Designing a minibinder against a DUF433 domain-containing protein

The site on this DUF433 domain-containing protein posed a problem of mixed chemistry. Along a helix and the neighboring strands and loops, aromatic and aliphatic side chains lay among glutamates and arginines. Any partner for such a surface has to cover greasy groups without stripping water from charges it cannot compensate. The partner here was a 66-residue minibinder. Every structure and every verdict on binding came from prediction, not measurement.

Target sequence: MIIKTEQVKLVLYNTALTGYFLEKSGIGISRQAISQLRNKGEENFEKLPLETVMKVQKWIDEGNYKFSYDYENIIANLEDDIEDGNVSDKIYVLRDAFDERLGFAPILGYYVSLDDVAEGDTVQEMSVEIALREMKTFNEIF

Starting binder sequence: NNVLSSAERYLVLLIILREAKKVLKEEHPNYTKDQIEEKIVEAYELIKDIPDEDEAKRVAIEFVAQ

A model of the two together, with the target as the first chain:
């Protein structure tokens, strides 16, 4: 295994990759642990256990992260969560709150529980149905 | 006269912009993807503060059809 530090940092500190998504996709790190390491900040990366860094690199090497984002993946994951019974009627969405050029606040990710939300992130509680309609409509525009 | 939540209001605006994109592509078939996106963002800025849905739709459609 070769550890590619910049890839590991992109996965660990990219808040569009929610702890819930990472745990569900089999990264081997709990969403609580991901929230805690994100709260400590990227400047503490070198203090992380080697085992944690190796789990992330293994997950990347298995092809689980393609270093591109599209909303079709977020929709597919949410639809899987609905089918699996992991979500009732509400989710918590993370939006791009700082993209003033667009004037839109596109959904970047979601959480099924407030307990998983990283410190400093602002989420909106939404109906699952409305969130799906918004993401599908957005994809039809852009 | 129901008051829409912020999420419901945003969805209404997106639905208007989806219709505007159809009109934009019909009236300007040579626009690139980037030109279409820029025009739609401008349309959003024009309509985001118009409370009446029918007026917002009219303004957006007229703007992109130019």

In the starting model, the binder's first helix ran along the target helix bearing R133, T137 and I141, while its second helix met the target's loop residues L102, G103, F104 and F142. Each round mutated the best design so far, called the parent.

Round 1 introduced L11Q/R18N in the first helix, and predicted affinity decreased. Binder L11 had rested against target R133, while binder R18 had lain across target T137 and I141 and formed a salt bridge with E140. The variant could not be placed reliably on the target. Asparagine has neither the reach nor the charge of arginine, and glutamine makes a greasy contact polar, so either mutation could have been responsible.

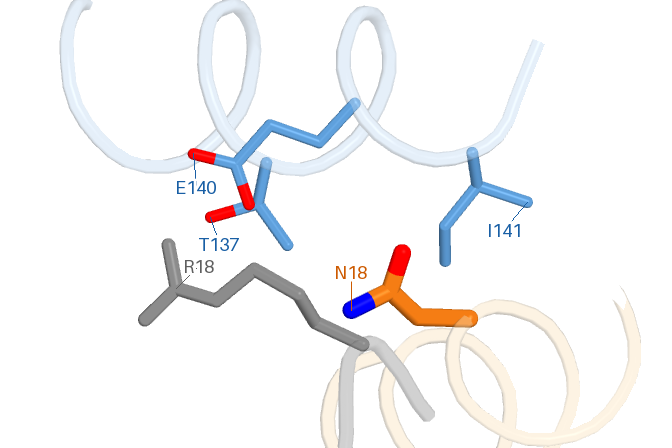
Binder R18N near target T137, E140 and I141, with the old side chain in gray, the new one in orange and target residues in blue. The close-ups each come from a single predicted structure, whose polar contacts are dashed; the discussion ignores those that don't recur across predictions.

Round 2 tested K21V, further along the same helix, which was computed to be unfavorable. The lysine had hydrogen-bonded to the backbone of target E140 and I141 and leaned against I141. Backbone carbonyls near the end of a helix are good partners for an ammonium group on a long tether. Valine is short and has no side-chain donor, which probably explains why no dependable binding mode emerged.

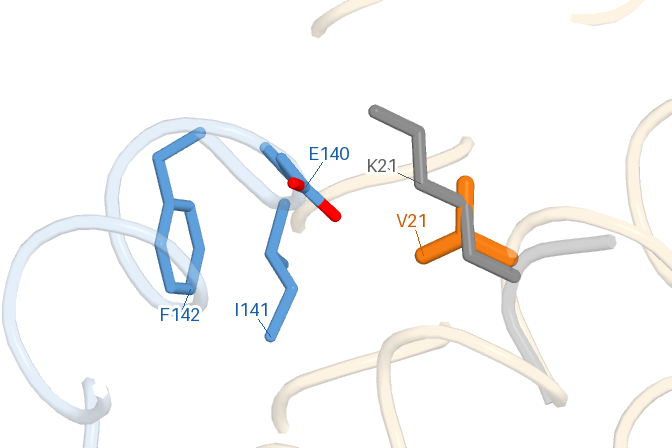
Binder K21V beside target E140, I141 and F142.

With E8V, in round 3, the design ranked lower. This first-helix glutamate had only grazed target I130, and the mutant's position on the target was uncertain. Valine might seem the better neighbor for an isoleucine, so the contacts did not explain the result. Its weaker preference for helices is one possible cause.

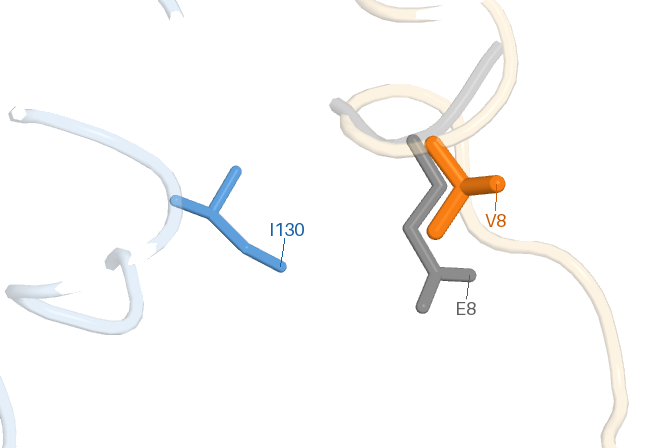
Binder E8V near target I130, with the variant superimposed on the parent's pose.

Round 4 combined L14K/L17V in the middle of the first helix, a pair expected to hurt binding. Binder L14 had covered target T137 and I141, and binder L17 had touched target F104. No convincing complex was found for the variant. Lysine would bring a charge into a largely nonpolar patch, and valine would shorten the reach toward the phenyl ring, but their effects were not separated.

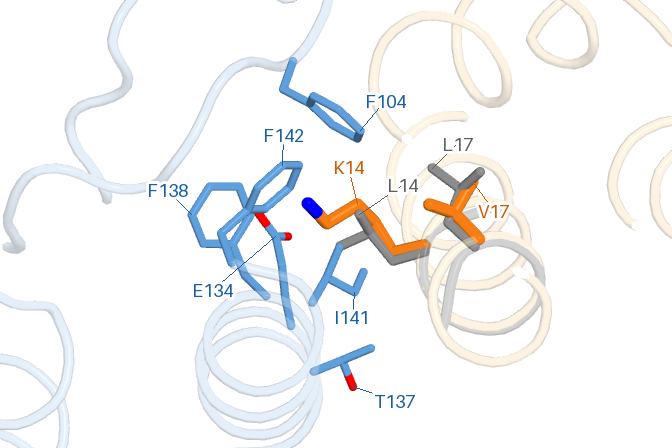
Binder L14K/L17V overlaid on the parent's pose, among target residues including F104, T137 and I141.

In round 5, A7P increased predicted affinity and was carried forward. The alanine, at the start of the first helix, had only skimmed target Q124, M126 and I130, whereas proline settled against M126. Nearby, binder L4 gained a backbone hydrogen bond to target Q124, and binder L11 gained contact with target I130. Proline is well tolerated in a helix's first turn, and here its ring plausibly added nonpolar contact while restraining the local backbone.

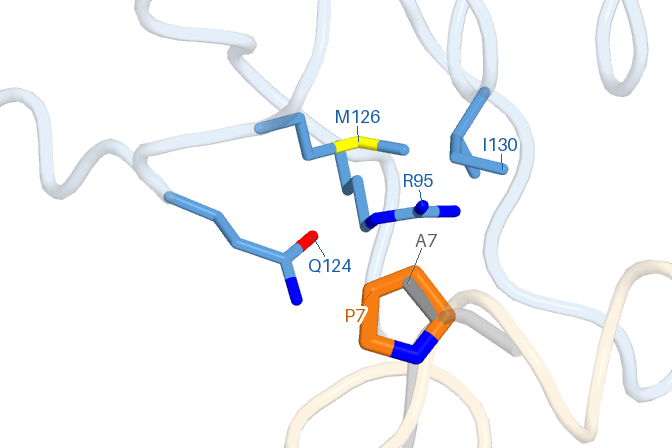
Binder A7P with target R95, Q124, M126 and I130.

Round 6 made P7Y/Y10M, and by the model the variant was far less likely to bind. It gave up both the proline on target M126 and the first-helix tyrosine lying against target F104 and E134, and it had no well-defined pose. A tyrosine at binder position 7 may have been too bulky for the space that proline occupied. Flexible methionine at position 10 could also have contributed.

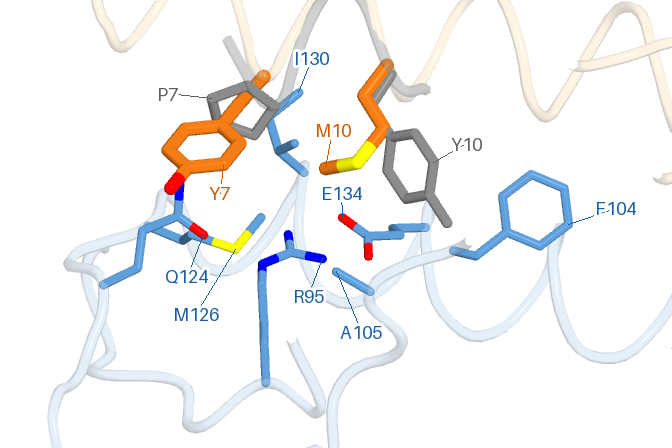
Binder P7Y/Y10M placed on the parent's pose, near target residues including F104, M126, I130 and E134.

V3S/R18Y followed in round 7, and predicted affinity fell sharply. Binder V3, in the N-terminal loop, had made a backbone hydrogen bond to target Q124, which serine could in principle retain. Tyrosine, however, could not reproduce the salt bridge from binder R18 to target E140. The variant's placement was unreliable, as in round 1. Together these rounds suggested that the arginine mattered, although it was never mutated alone.

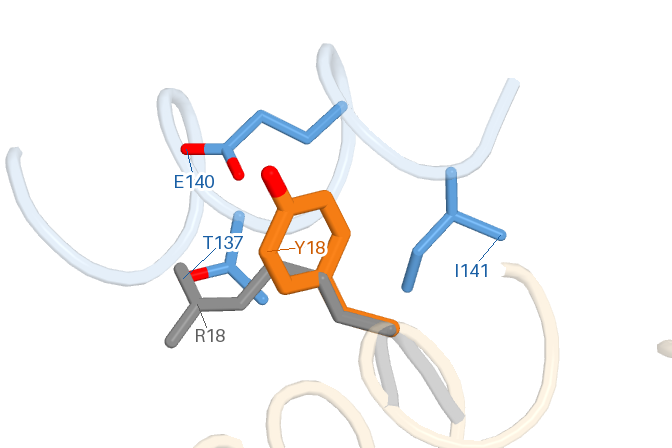
Binder R18Y against target T137, E140 and I141, with the variant aligned to the parent's pose.

Round 8 changed both helices with K21M/Y44W and was computed to be strongly unfavorable. Methionine kept much of lysine's length but could not donate hydrogen bonds to the backbone of target E140 and I141, a shortcoming it shared with valine in round 2. Binder Y44 had sat against target F104, where the larger indole may have fitted poorly. Without a trustworthy model of the complex, the loss could not be divided between them.

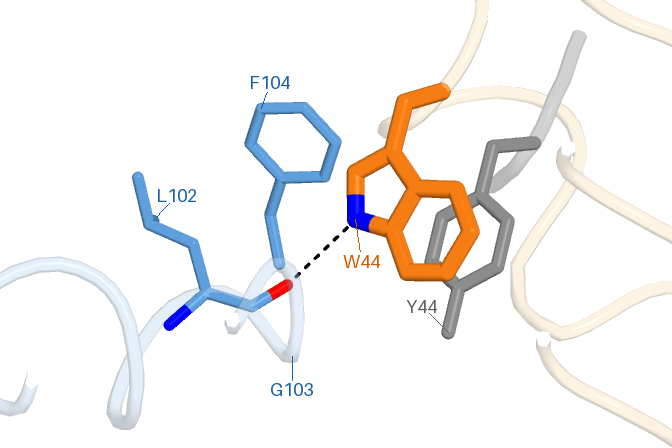
Binder Y44W beside target L102, G103 and F104.

Round 9 tried E37I in the second helix, which left the ranking essentially unchanged. Glutamate and isoleucine both lay against target F142. That ring seemed about equally well served by the methylenes of glutamate and by a fully nonpolar side chain, and the parent was retained.

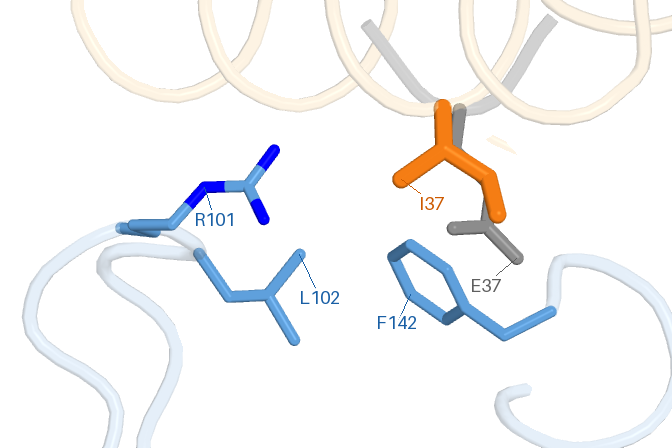
Binder E37I near target R101, L102 and F142.

Predicted affinity stayed about level with L4W in round 10, and the mutation was not kept. The leucine, in the binder's N-terminal loop, had made a backbone hydrogen bond to target Q124, while tryptophan found no lasting contact. Apparently that bond contributed little, and a large aromatic side chain offered nothing without a surface to lie on.

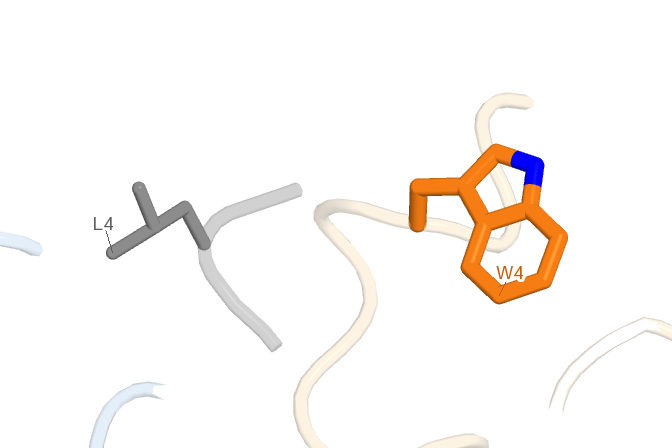
Binder L4W, with the parent overlaid on the new pose and no target residue near enough to draw.

Round 11 paired S6P/E37I, and the variant ranked below the parent. Binder I37 touched target T15 as well as F142. Neither serine nor proline at binder position 6, just before the first helix, engaged the target consistently, but the backbone bond from binder L4 to target Q124 disappeared. Since E37I alone had been neutral, suspicion fell on S6P. It may have distorted the entry into the helix, because losing that bond had carried no evident cost in round 10.

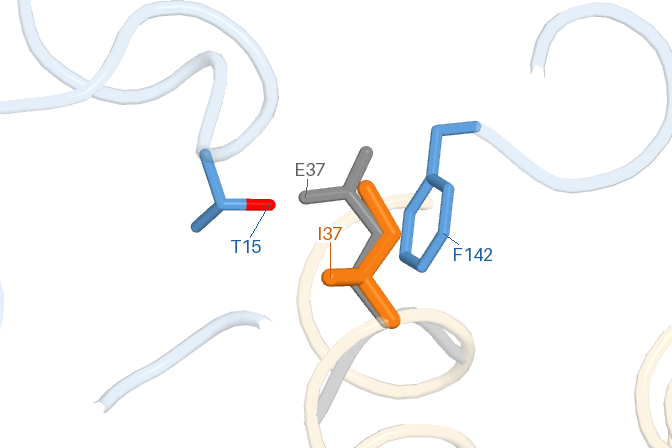
Binder E37I with target T15 and F142, the parent superimposed on the new pose.

Round 12 brought Y10L/E45H, which greatly increased predicted affinity, and both mutations entered the parent. In the first helix, leucine kept the tyrosine's contact with target F104 but not, in this model, the one with E134. In the second, binder E45 had lacked a stable partner, whereas histidine hydrogen-bonded to the backbone of target R101.

Several contacts were lost along the way: binder L4 with target Q124, binder L14 with target F138, and binder L17 with target F104. The smaller residue at position 10 may have let the helices seat differently, or the histidine may have secured the target loop. Neither was tested alone, so the credit belonged to the pair.

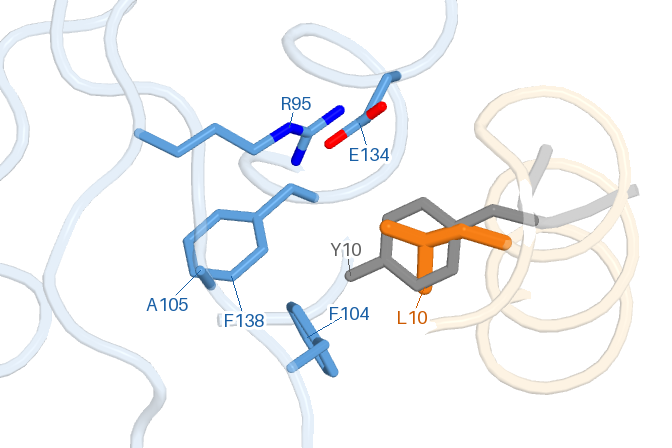
Binder Y10L among target R95, F104, A105, E134 and F138.

In round 13, L13D/E38D was computed to be favorable, and the variant became the parent. Binder position 13, in the first helix, made no persistent contact with the target before or after. Nor had binder E38 in the second helix, but the aspartate replacing it formed a salt bridge with target R101. Binder L14 also picked up target F104. The shorter acid may have held its carboxylate in a better position for the arginine, though an indirect contribution from L13D could not be excluded.

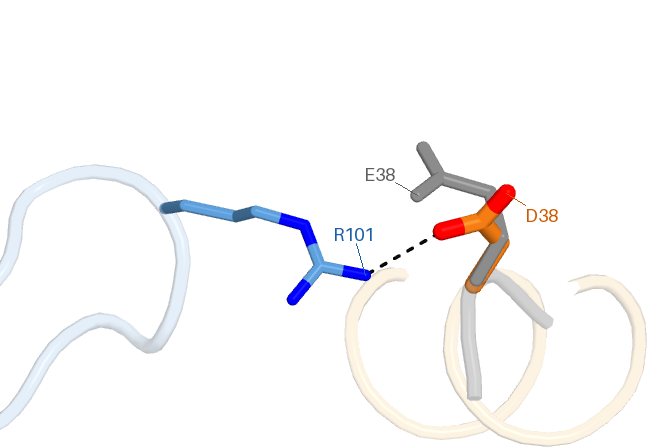
Binder E38D and target R101.

Round 14 made L14Y/D38A, which was expected to hurt binding badly. Binder L14 had by then been nestled among target F104, E134, T137 and I141, a space probably too tight for tyrosine. Alanine at binder position 38 removed the charge that had paired with target R101. Either change could have left the variant without a credible pose, although this and round 4 were both consistent with a preference for leucine at position 14.

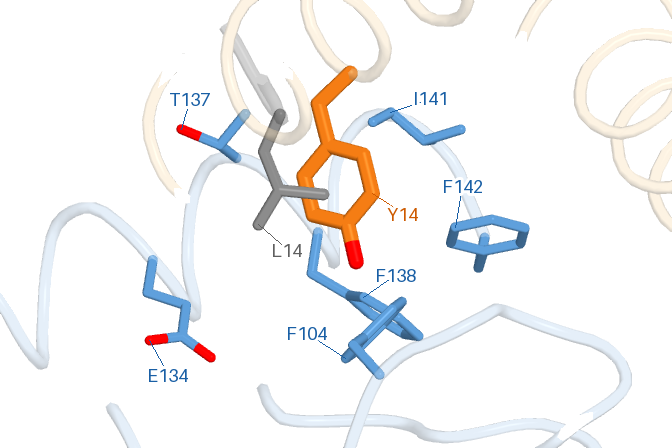
Binder L14Y surrounded by target residues including F104, E134, T137 and I141.

K33Q/V41S, both in the second helix, made the round 15 variant less likely to bind, by the model. Binder position 33 stayed at the fringe, brushing target F142 as lysine and I141 and F142 as glutamine. Binder V41 had fitted against target R101, L102 and F142, which serine scarcely reached. Loss of that nonpolar packing seemed the likelier cause, and a new hydrogen bond from binder H45 to the backbone of target E100 was evidently not enough to compensate.

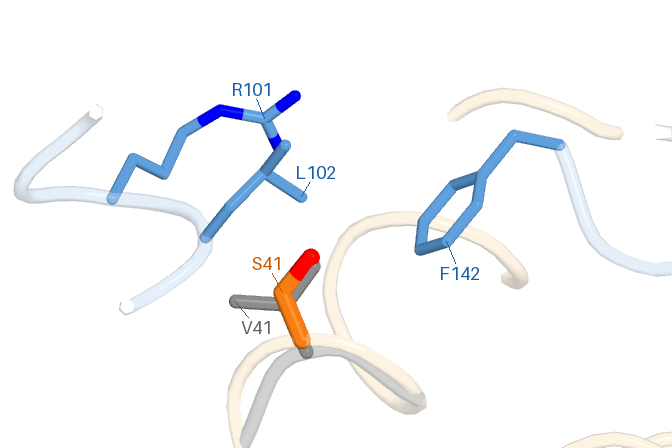
Binder V41S facing target R101, L102 and F142.

Round 16 tested L4F/V41S, and predicted affinity decreased. In the parent, binder L4 had come to rest on target F98, but phenylalanine held no stable contact. Binder S41 only brushed target F67, R101, L102 and F142, and binder H45 again reached the backbone of target E100. A similar loss alongside a different companion mutation strengthened the case against V41S, without clearing L4F.

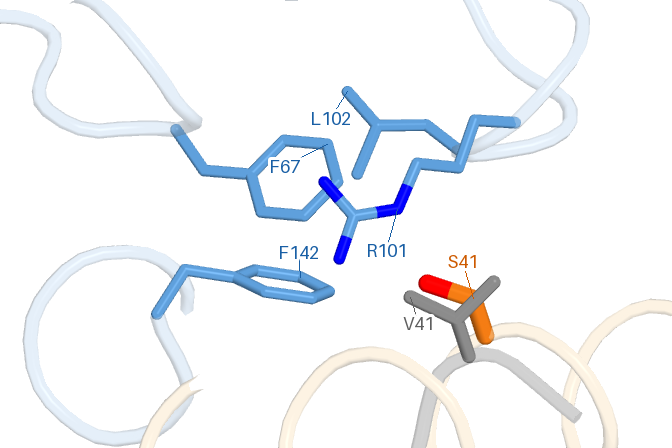
Binder V41S with target F67, R101, L102 and F142.

The best design overall was the one from round 13, carrying A7P/Y10L/L13D/E38D/E45H. It ranked far higher than the starting binder, and its interface was predicted with confidence.

Final binder sequence: NNVLSSPERLLVDLIILREAKKVLKEEHPNYTKDQIEDKIVEAYHLIKDIPDEDEAKRVAIEFVAQ

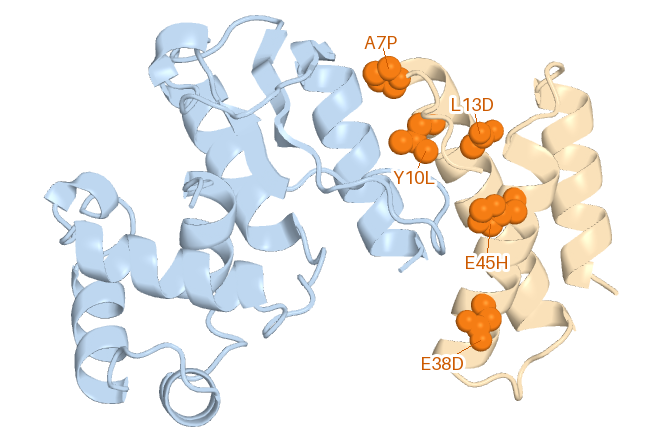
The whole final complex, with the target in pale blue, the binder in pale orange and side chains that differ from the start as orange spheres.

Against this target, the predictions favored a first helix with a nonpolar face of moderate bulk. In the final model, binder P7 sat on target M126, binder L11 on target I130 and R133, and binder L10 and L14 on target F104 and E134, with L14 also covering target T137 and I141. Beyond that face, long basic side chains were preferred: binder R18 to pair with target E140, and binder K21 to donate hydrogen bonds to the backbone of target E140 and I141.

On the second helix, the favored arrangement put a compact hydrophobe, binder V41, against target L102 and F142, and kept binder Y44 over target G103 and F104. Polar partners gathered around target R101, with binder E37 and D38 meeting its charge and binder H45 its backbone.

The predictions argued against valine at binder position 8, removing the donor at 21 and, probably, proline at 6. On the weaker evidence of paired mutations, they also discouraged aromatic bulk at 7 or 14, a charge at 14, losing the arginine at 18 and a small polar residue at 41. Simply adding hydrophobic surface at 4 or 37 brought no predicted gain.